# Side-chain preferences of a minibinder against phosphopantetheine adenylyltransferase

A phenylalanine near the end of a helix presents its ring on the surface of phosphopantetheine adenylyltransferase from Coxiellaceae, an enzyme of coenzyme A biosynthesis. A 65-residue minibinder is modelled against this ring and the neighboring strands and helices.

Target sequence: MVVYPGTFDPLTQGHIDIVRRALFLFENITIACYASPIIGDRTSYLSLSERVRLIKEVFSDSPNIKVVSFKGLLVDFVKQNNTPIILRGLRSVADFDYELQLAYMNYRLSPEIETVFLSAREGYNYISGTLVREIMELGGDISSFVPVPISEWLKKRKK

Starting binder: GRSPYIFVIDQVYDEHDLQTAELFERYAKRAVPRIEKEFPGEKYRLEKKVKGGIVSLNIYDITHD

Modelled complex:
């Protein structure tokens, strides 16, 4: 069992690529949405229930993928759910130092937990929730950066 | 250089993490035949690199090598 934590605000094609490739390494993946209503210094673009619902819809054909939400420390969630492996994606070199620092901190808090990194492939390494949200705010088309259920949800919201 | 289909990085902090890195290598070795089954006619190879306290595991598409 491996946990893929994130805000997924929204889920992007980059996240999907990571999940699909991880399934060749691990039999089961839990996608864990962080439940905080505030992400950094902003309110989440999609509500928690919307994020969870849309992710479940995207992966509805994948019985090996569970979608959940959690609050508090990631290591506490992982321990309570007996899921000793955290999966993270790396989009760029700039993310690498930060993600290793977080992995080390999680290791210090709970040494039985290990973090595995998968790098973004070419064609996905520029896609982020932040970029998607910015393009939406400027009135741009985001359909190539997100899966269909999310692009359809966003079209309805704009109306 | 060719981009791998799967690239895994595991940072080794102590002996426990080295045992875990060996477990991940076993996972990666099992992944190759699963990927080849999913993509008939394609071939893949696992490459392990160790540099300092970092283990990286790369799975490359070598169909046309």
């Amino acid at each position: 069992m491996v946990v893929y934590p994130g805000t997924f605000d929204p889920l992007t094609q980059g996240h999907i690529d990571i999940v699909r490739r991880a399934l060749f390494l691990f039999e089961n993946i839990t996608i864990a949405c962080y439940a905080s209503p505030i992400i950094g210094d902003r309110t989440s673009y999609l509500s928690l229930s919307e994020r969870v619902r849309l992710i479940k819809e995207v992966f509805s054909d994948s019985p090996n993928i569970k979608v959940v939400s959690f609050k508090g420390l990631l290591v506490d969630f992982v321990k309570q759910n007996n899921t000793p492996i955290i999966l993270r994606g790396l989009r760029s070199v700039a993310d690498f130092d930060y993600e290793l620092q977080l992995a080390y901190m999680n290791y210090r808090l709970s040494p039985e937990i290990e973090t595995v990194f998968l790098s973004a492939r070419e064609g996905y390494n520029y896609i982020s929730g932040t970029l998607v949200r910015e393009i939406m705010e400027l009135g741009g088309d985001i359909s190539s950066f997100v899966p269909v259920p999310i692009s359809e949800w966003l079209k309805k919201r704009k109306k | 250089g060719r981009s791998p289909y799967i690239f895994v990085i595991d940072q080794v902090y102590d002996e426990h993490d080295l045992q875990t890195a060996e477990l991940f290598e076993r996972y990666a070795k099992r992944a190759v035949p699963r990927i080849e089954k999913e993509f008939p006619g394609e071939k893949y190879r696992l490459e392990k690199k160790v540099k300092g306290g970092i283990v990286s595991l790369n799975i490359y598409d070598i169909t046309h090598d």

The ring belongs to target Phe24, which meets binder Tyr5, Ala31, Arg34, Ile35 and Glu38. The binder's first strand runs beside target Phe117, and the following loop reaches target Tyr104 and Tyr107. All structures and effects on binding described here come from computation, and none from experiment. Each variant is made from the current lead, initially the starting binder, and compared with it.

1. The binder edit Ser3→Pro replaces a loop residue that has no stable contact with the target. Predicted binding is greatly reduced, and the variant cannot be placed reliably. Proline may restrict the backbone just before the first strand, but the contacts offer no explanation.

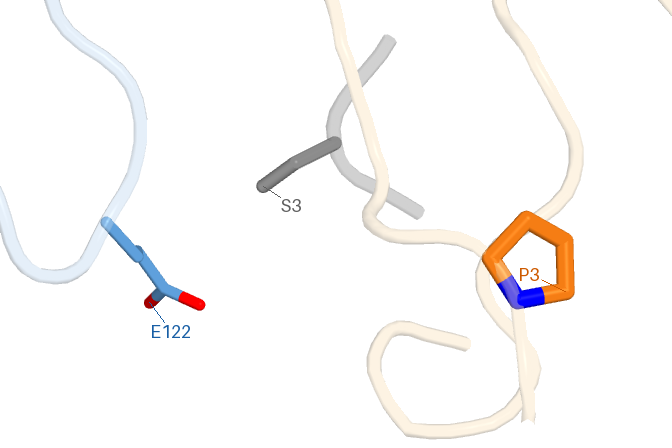
Binder Ser3→Pro near target Glu122, with the old side chain in gray, the new one in orange and the target in blue. Dashes in these pictures mark polar contacts in a single prediction; the text follows the consensus of the predictions, so the two can differ.

2. Gln11→Glu alters a strand residue lying against target Leu100, while Ile35→Met alters a helix residue on target Phe24. The pair comes out far behind in the prediction, with no dependable binding mode. Either a charge beside leucine or a more flexible chain against the ring could be responsible.

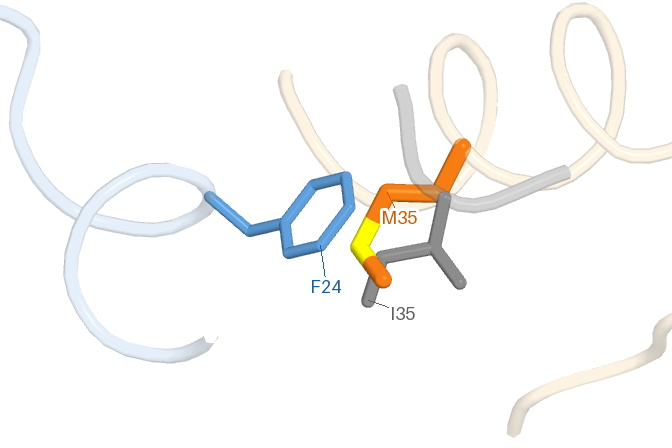
Binder Ile35→Met beside target Phe24.

3. Ser3→Ala, in the loop, accompanies Ile6→Leu, where isoleucine touches target Arg21 and Leu25. The modelled interface deteriorates sharply, leaving the binder's position uncertain. Leucine lacks the β-branching that suits a strand, although its effect cannot be separated from that of alanine.

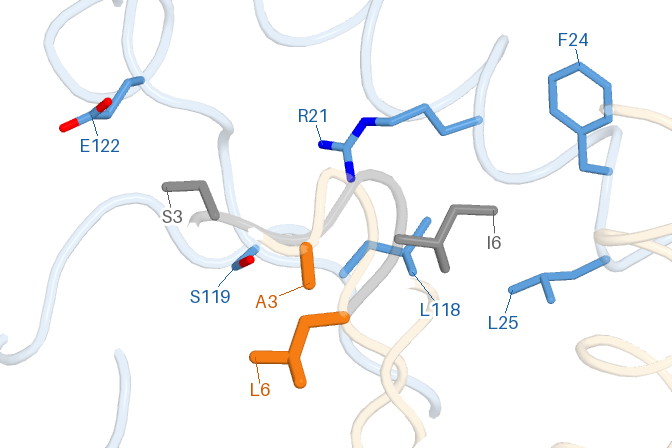
Binder Ile6→Leu and Ser3→Ala with target Arg21, Phe24, Leu25, Leu118, Ser119 and Glu122.

4. Pro4→Glu changes a loop residue without a lasting target partner, and Asp17→Tyr replaces an acid that touches target Tyr107 and lies near target Glu114. The combination is computed to be highly unfavorable. No trustworthy complex emerges, so a looser loop and crowding by tyrosine both remain conjectures.

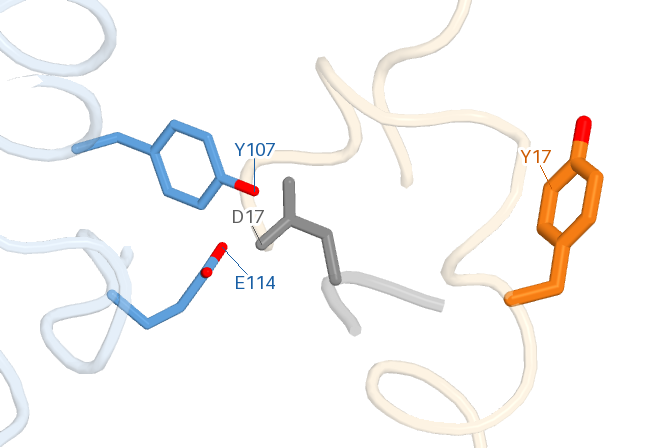
Binder Asp17→Tyr with target Tyr107 and Glu114.

5. Ser3→His puts an imidazole ring where serine makes no regular target contact. The variant is far inferior by the score and has no well-defined placement. As with proline, no lost contact accounts for this; the loop's own conformation may be sensitive.

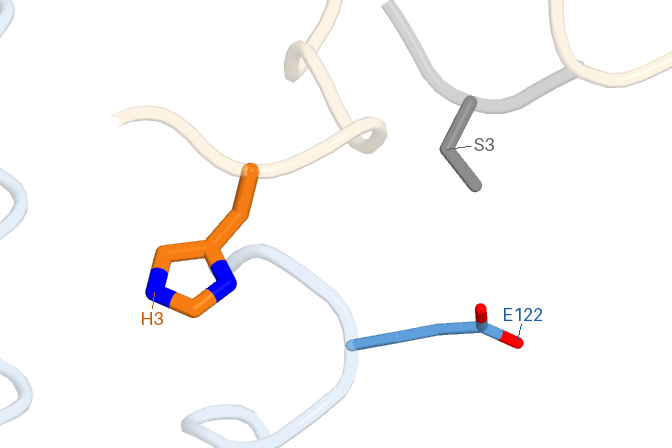
Binder Ser3→His near target Glu122.

6. Asp17→Glu lengthens the acidic side chain beside target Tyr107 and Glu114. Predicted binding is much reduced, and the geometry of the complex is unresolved. The edit keeps a negative charge near the target's glutamate while adding bulk, which may aggravate repulsion.

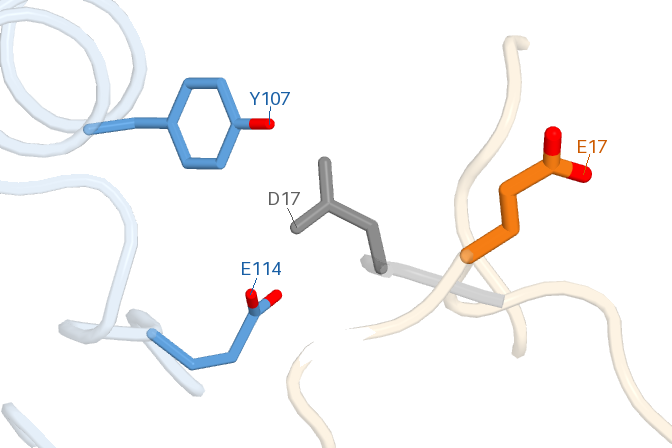
Binder Asp17→Glu with target Tyr107 and Glu114.

7. Ile9→Asp replaces a strand residue that rests on target Phe96 and Phe117 and pairs with the latter's backbone. With it comes Ile54→Leu, at a third-strand position lacking consistent target contact. The variant falls far behind in the prediction, without a credible docking arrangement. Burying a carboxylate among aromatic rings is a plausible cost, though neither edit is isolated.

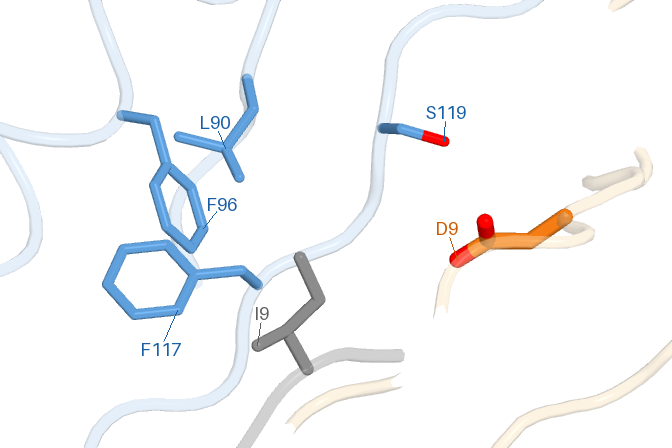
Binder Ile9→Asp among target Leu90, Phe96, Phe117 and Ser119.

8. Ile54→Lys introduces a positive charge at that same largely unengaged position. The edit is computed to be strongly unfavorable, and the binder's orientation becomes unclear. Lysine may be poorly suited to the nonpolar surroundings of nearby target Phe96.

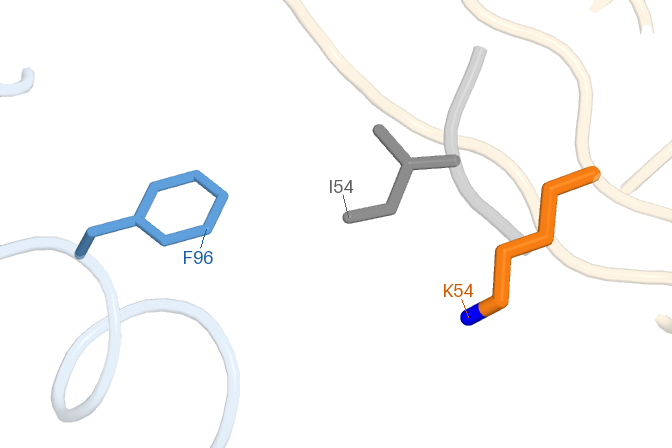
Binder Ile54→Lys near target Phe96.

9. Phe7→Glu replaces a ring that only grazes target Phe117, Leu118 and Ser119, and Asp17→Ser removes the acid beside target Tyr107 and Glu114. The modelled interface improves greatly, and this variant becomes the current lead. Glu7 lies against Ser119, with backbone-to-backbone pairing and further hydrogen bonding, while Ser17 hardly reaches Glu114. Binder Ile6 shifts from target Leu25 to Phe24, and binder Val8 from target Val116 to Leu25. Extended strand pairing and relief of charge repulsion may both contribute.

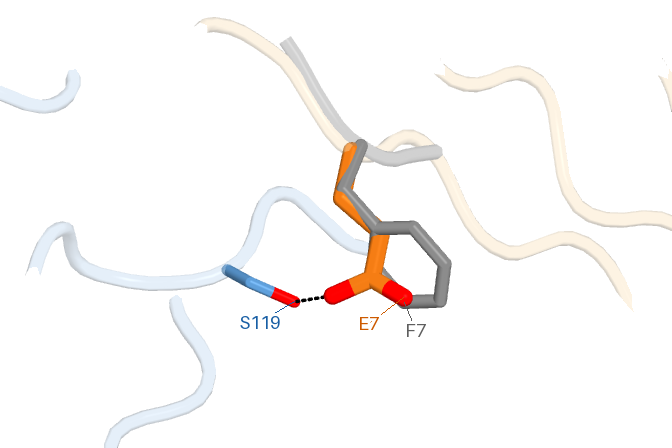
Binder Phe7→Glu beside target Ser119.

10. Phe24→Met edits the binder's own Phe24, a helix residue now touching target Phe26, Ile85, Glu114 and Val116. Predicted binding is improved, so Met24 joins Glu7 and Ser17 in the current lead. Methionine retains the contacts with Phe26 and Val116, and binder Thr20 now reaches Ile85. A slimmer, flexible hydrophobic chain may let the helix settle more comfortably.

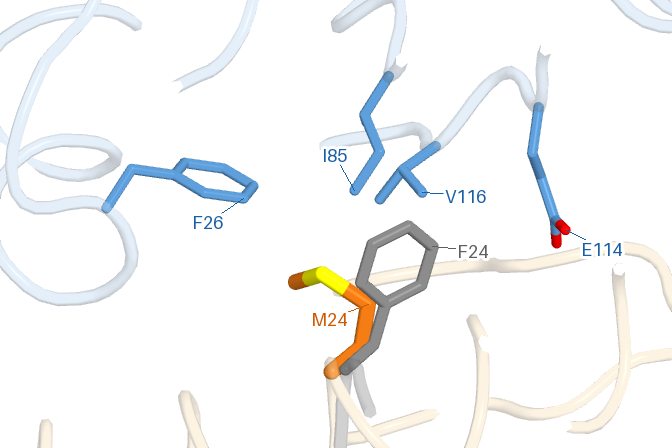
Binder Phe24→Met with target Phe26, Ile85, Glu114 and Val116.

11. Glu7→Leu exchanges the hydrogen-bonding partner of target Ser119 for a nonpolar residue. By the score, the result is markedly inferior. Leu7 loses those bonds and only skims the target strand, as phenylalanine did. Because binder Ser17 is still present, position 7 evidently matters in its own right, perhaps because a polar side chain helps the backbones align.

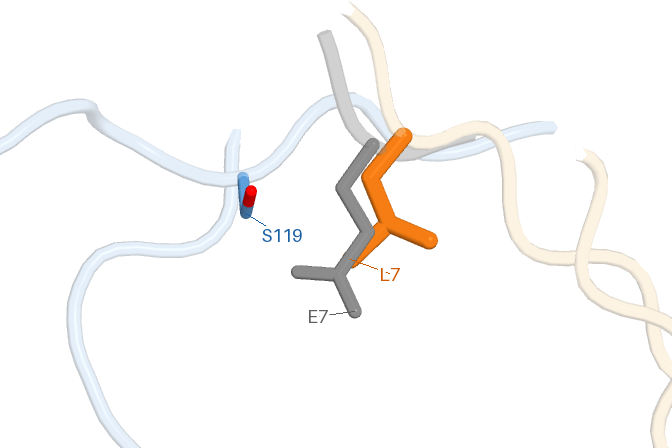
Binder Glu7→Leu beside target Ser119.

12. Ile9→Leu changes the residue on target Phe96 and Phe117, and Tyr13→Gly removes a loop side chain lying against target Tyr104 and Tyr107. Together they are computed to be very unfavorable. Leu9 keeps the backbone bond to Phe117 but loses the packing, and Gly13 has no persistent contact. Both aromatic patches are left less covered, which probably explains the decline.

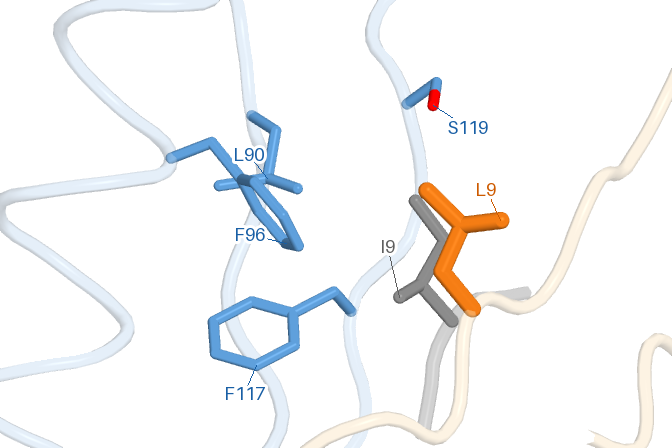
Binder Ile9→Leu among target Leu90, Phe96, Phe117 and Ser119.

13. Ile9→Leu now stands alone, again at target Phe96 and Phe117. It comes out behind in the prediction, though less severely than the preceding pair. Leu9 keeps both the packing and the backbone bond, so the cost may lie in side-chain shape or strand propensity. The comparison suggests that removing binder Tyr13 causes the additional loss in variant 12.

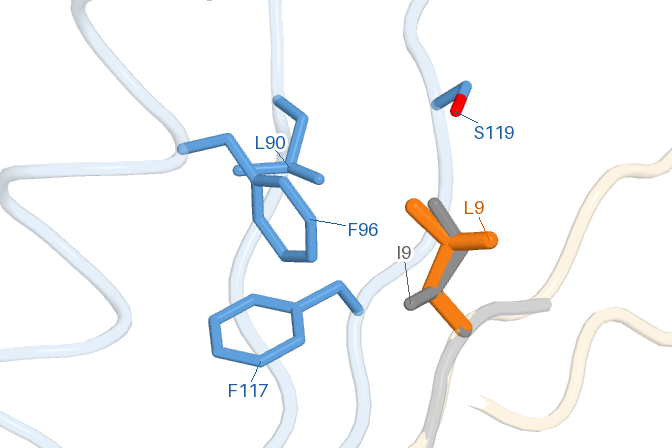
Binder Ile9→Leu with target Leu90, Phe96, Phe117 and Ser119.

14. Ile35→Trp and Glu38→Phe place large rings at helix positions that both touch target Phe24. The modelled interface deteriorates substantially. Trp35 still meets Phe24, but Phe38 finds no regular partner. Binder Arg34 gains a salt bridge to target Glu27, while binder Val8 and Thr20 lose target Leu25 and Ile85, respectively. The added bulk may displace the binder from its other contacts.

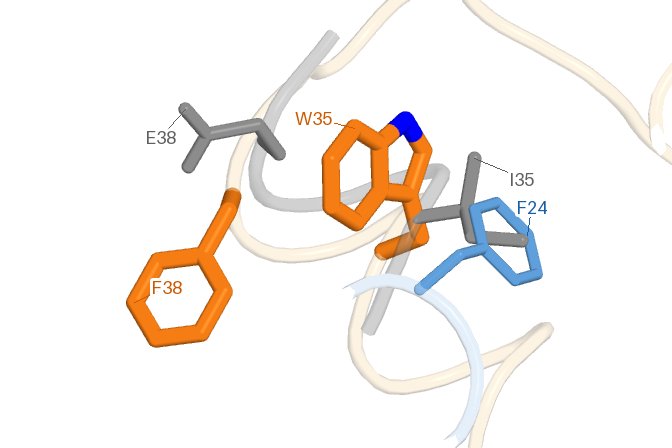
Binder Ile35→Trp and Glu38→Phe around target Phe24.

15. Glu7→Arg reverses the charge beside target Ser119, in combination with Ile9→Leu at target Phe96 and Phe117. Predicted binding is essentially unchanged, and the current lead is retained. Arg7 preserves the backbone pairing and packing with Ser119, and Leu9 keeps isoleucine's contacts. Since Leu9 alone is unfavorable, arginine appears to compensate, implying that position 7 suits a long polar chain of either charge.

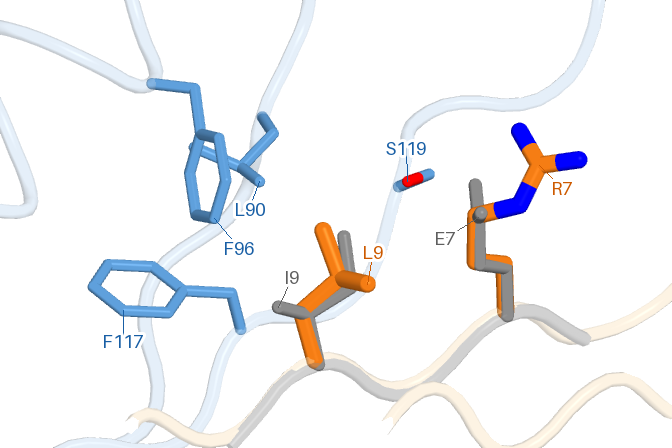
Binder Ile9→Leu and Glu7→Arg with target Leu90, Phe96, Phe117 and Ser119.

16. Tyr5→His shrinks a strand residue that touches target Arg21, Phe24 and Arg121 and hydrogen-bonds to Arg21 through its backbone. A large reduction in predicted binding follows. His5 merely brushes the arginines, losing both the hydrogen bond and Phe24. The smaller ring probably cannot span these side chains.

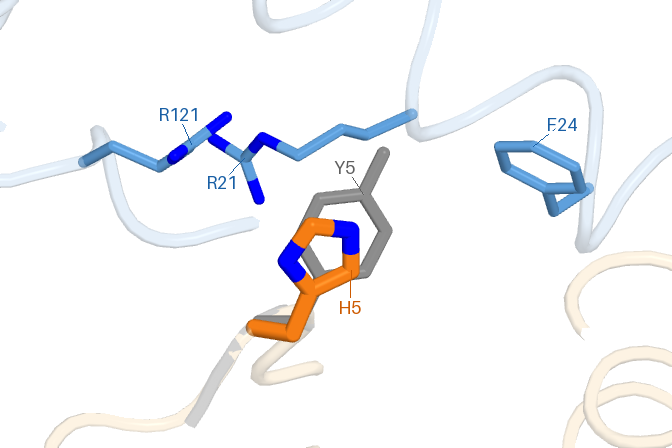
Binder Tyr5→His with target Arg21, Phe24 and Arg121.

17. Ile9→Arg brings charge to the contact with target Phe96 and Phe117, while His16→Arg replaces a helix residue hydrogen-bonded to the backbone of target Glu112. The variant is much inferior by the score. Arg9 keeps isoleucine's contacts and adds target Leu90, whereas Arg16 touches Glu112 without the hydrogen bond. Charge in a hydrophobic patch, the lost bond, or both may outweigh the added contact.

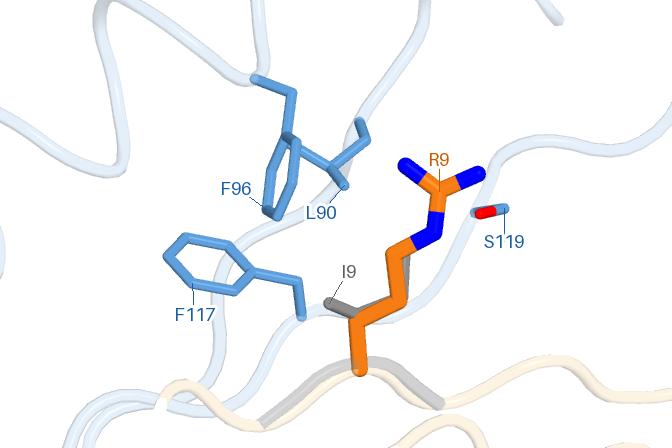
Binder Ile9→Arg among target Leu90, Phe96, Phe117 and Ser119.

The best design overall is variant 10, carrying Phe7→Glu, Asp17→Ser and Phe24→Met. It comes out far ahead of the starting binder in the prediction, and its interface is modelled with confidence.

Final binder: GRSPYIEVIDQVYDEHSLQTAELMERYAKRAVPRIEKEFPGEKYRLEKKVKGGIVSLNIYDITHD

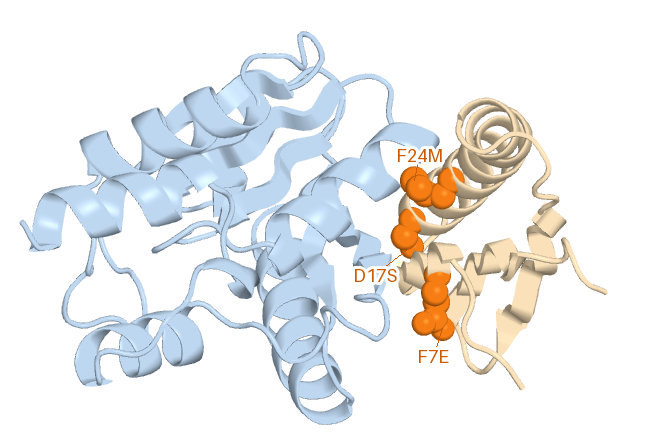
The final complex, with the target in pale blue, the binder in pale orange and the side chains that differ from the start as orange spheres.

Against this target, the predictions favor a binder strand that pairs with the backbones of target Phe117 and Ser119. Along it, they favor tyrosine at position 5 to span target Arg21, Phe24 and Arg121, a long polar residue at 7, and β-branched isoleucine at 9 against target Phe96 and Phe117. Beyond the strand, they favor binder Tyr13 on target Tyr104 and Tyr107, and flexible methionine at 24 on target Phe26 and Val116. The best model also has small, neutral Ser17, hydrogen-bonding His16, and Ile35 and Glu38 around target Phe24, although these binder preferences rest on combined edits.

The predictions argue against phenylalanine or leucine at binder position 7, histidine at 5, glutamate at 17 and, less certainly, charge at 9 or paired large rings at 35 and 38. They also favor retaining binder Ser3 and Ile54, where single substitutions are computed to be costly despite the lack of stable target contacts in the starting model.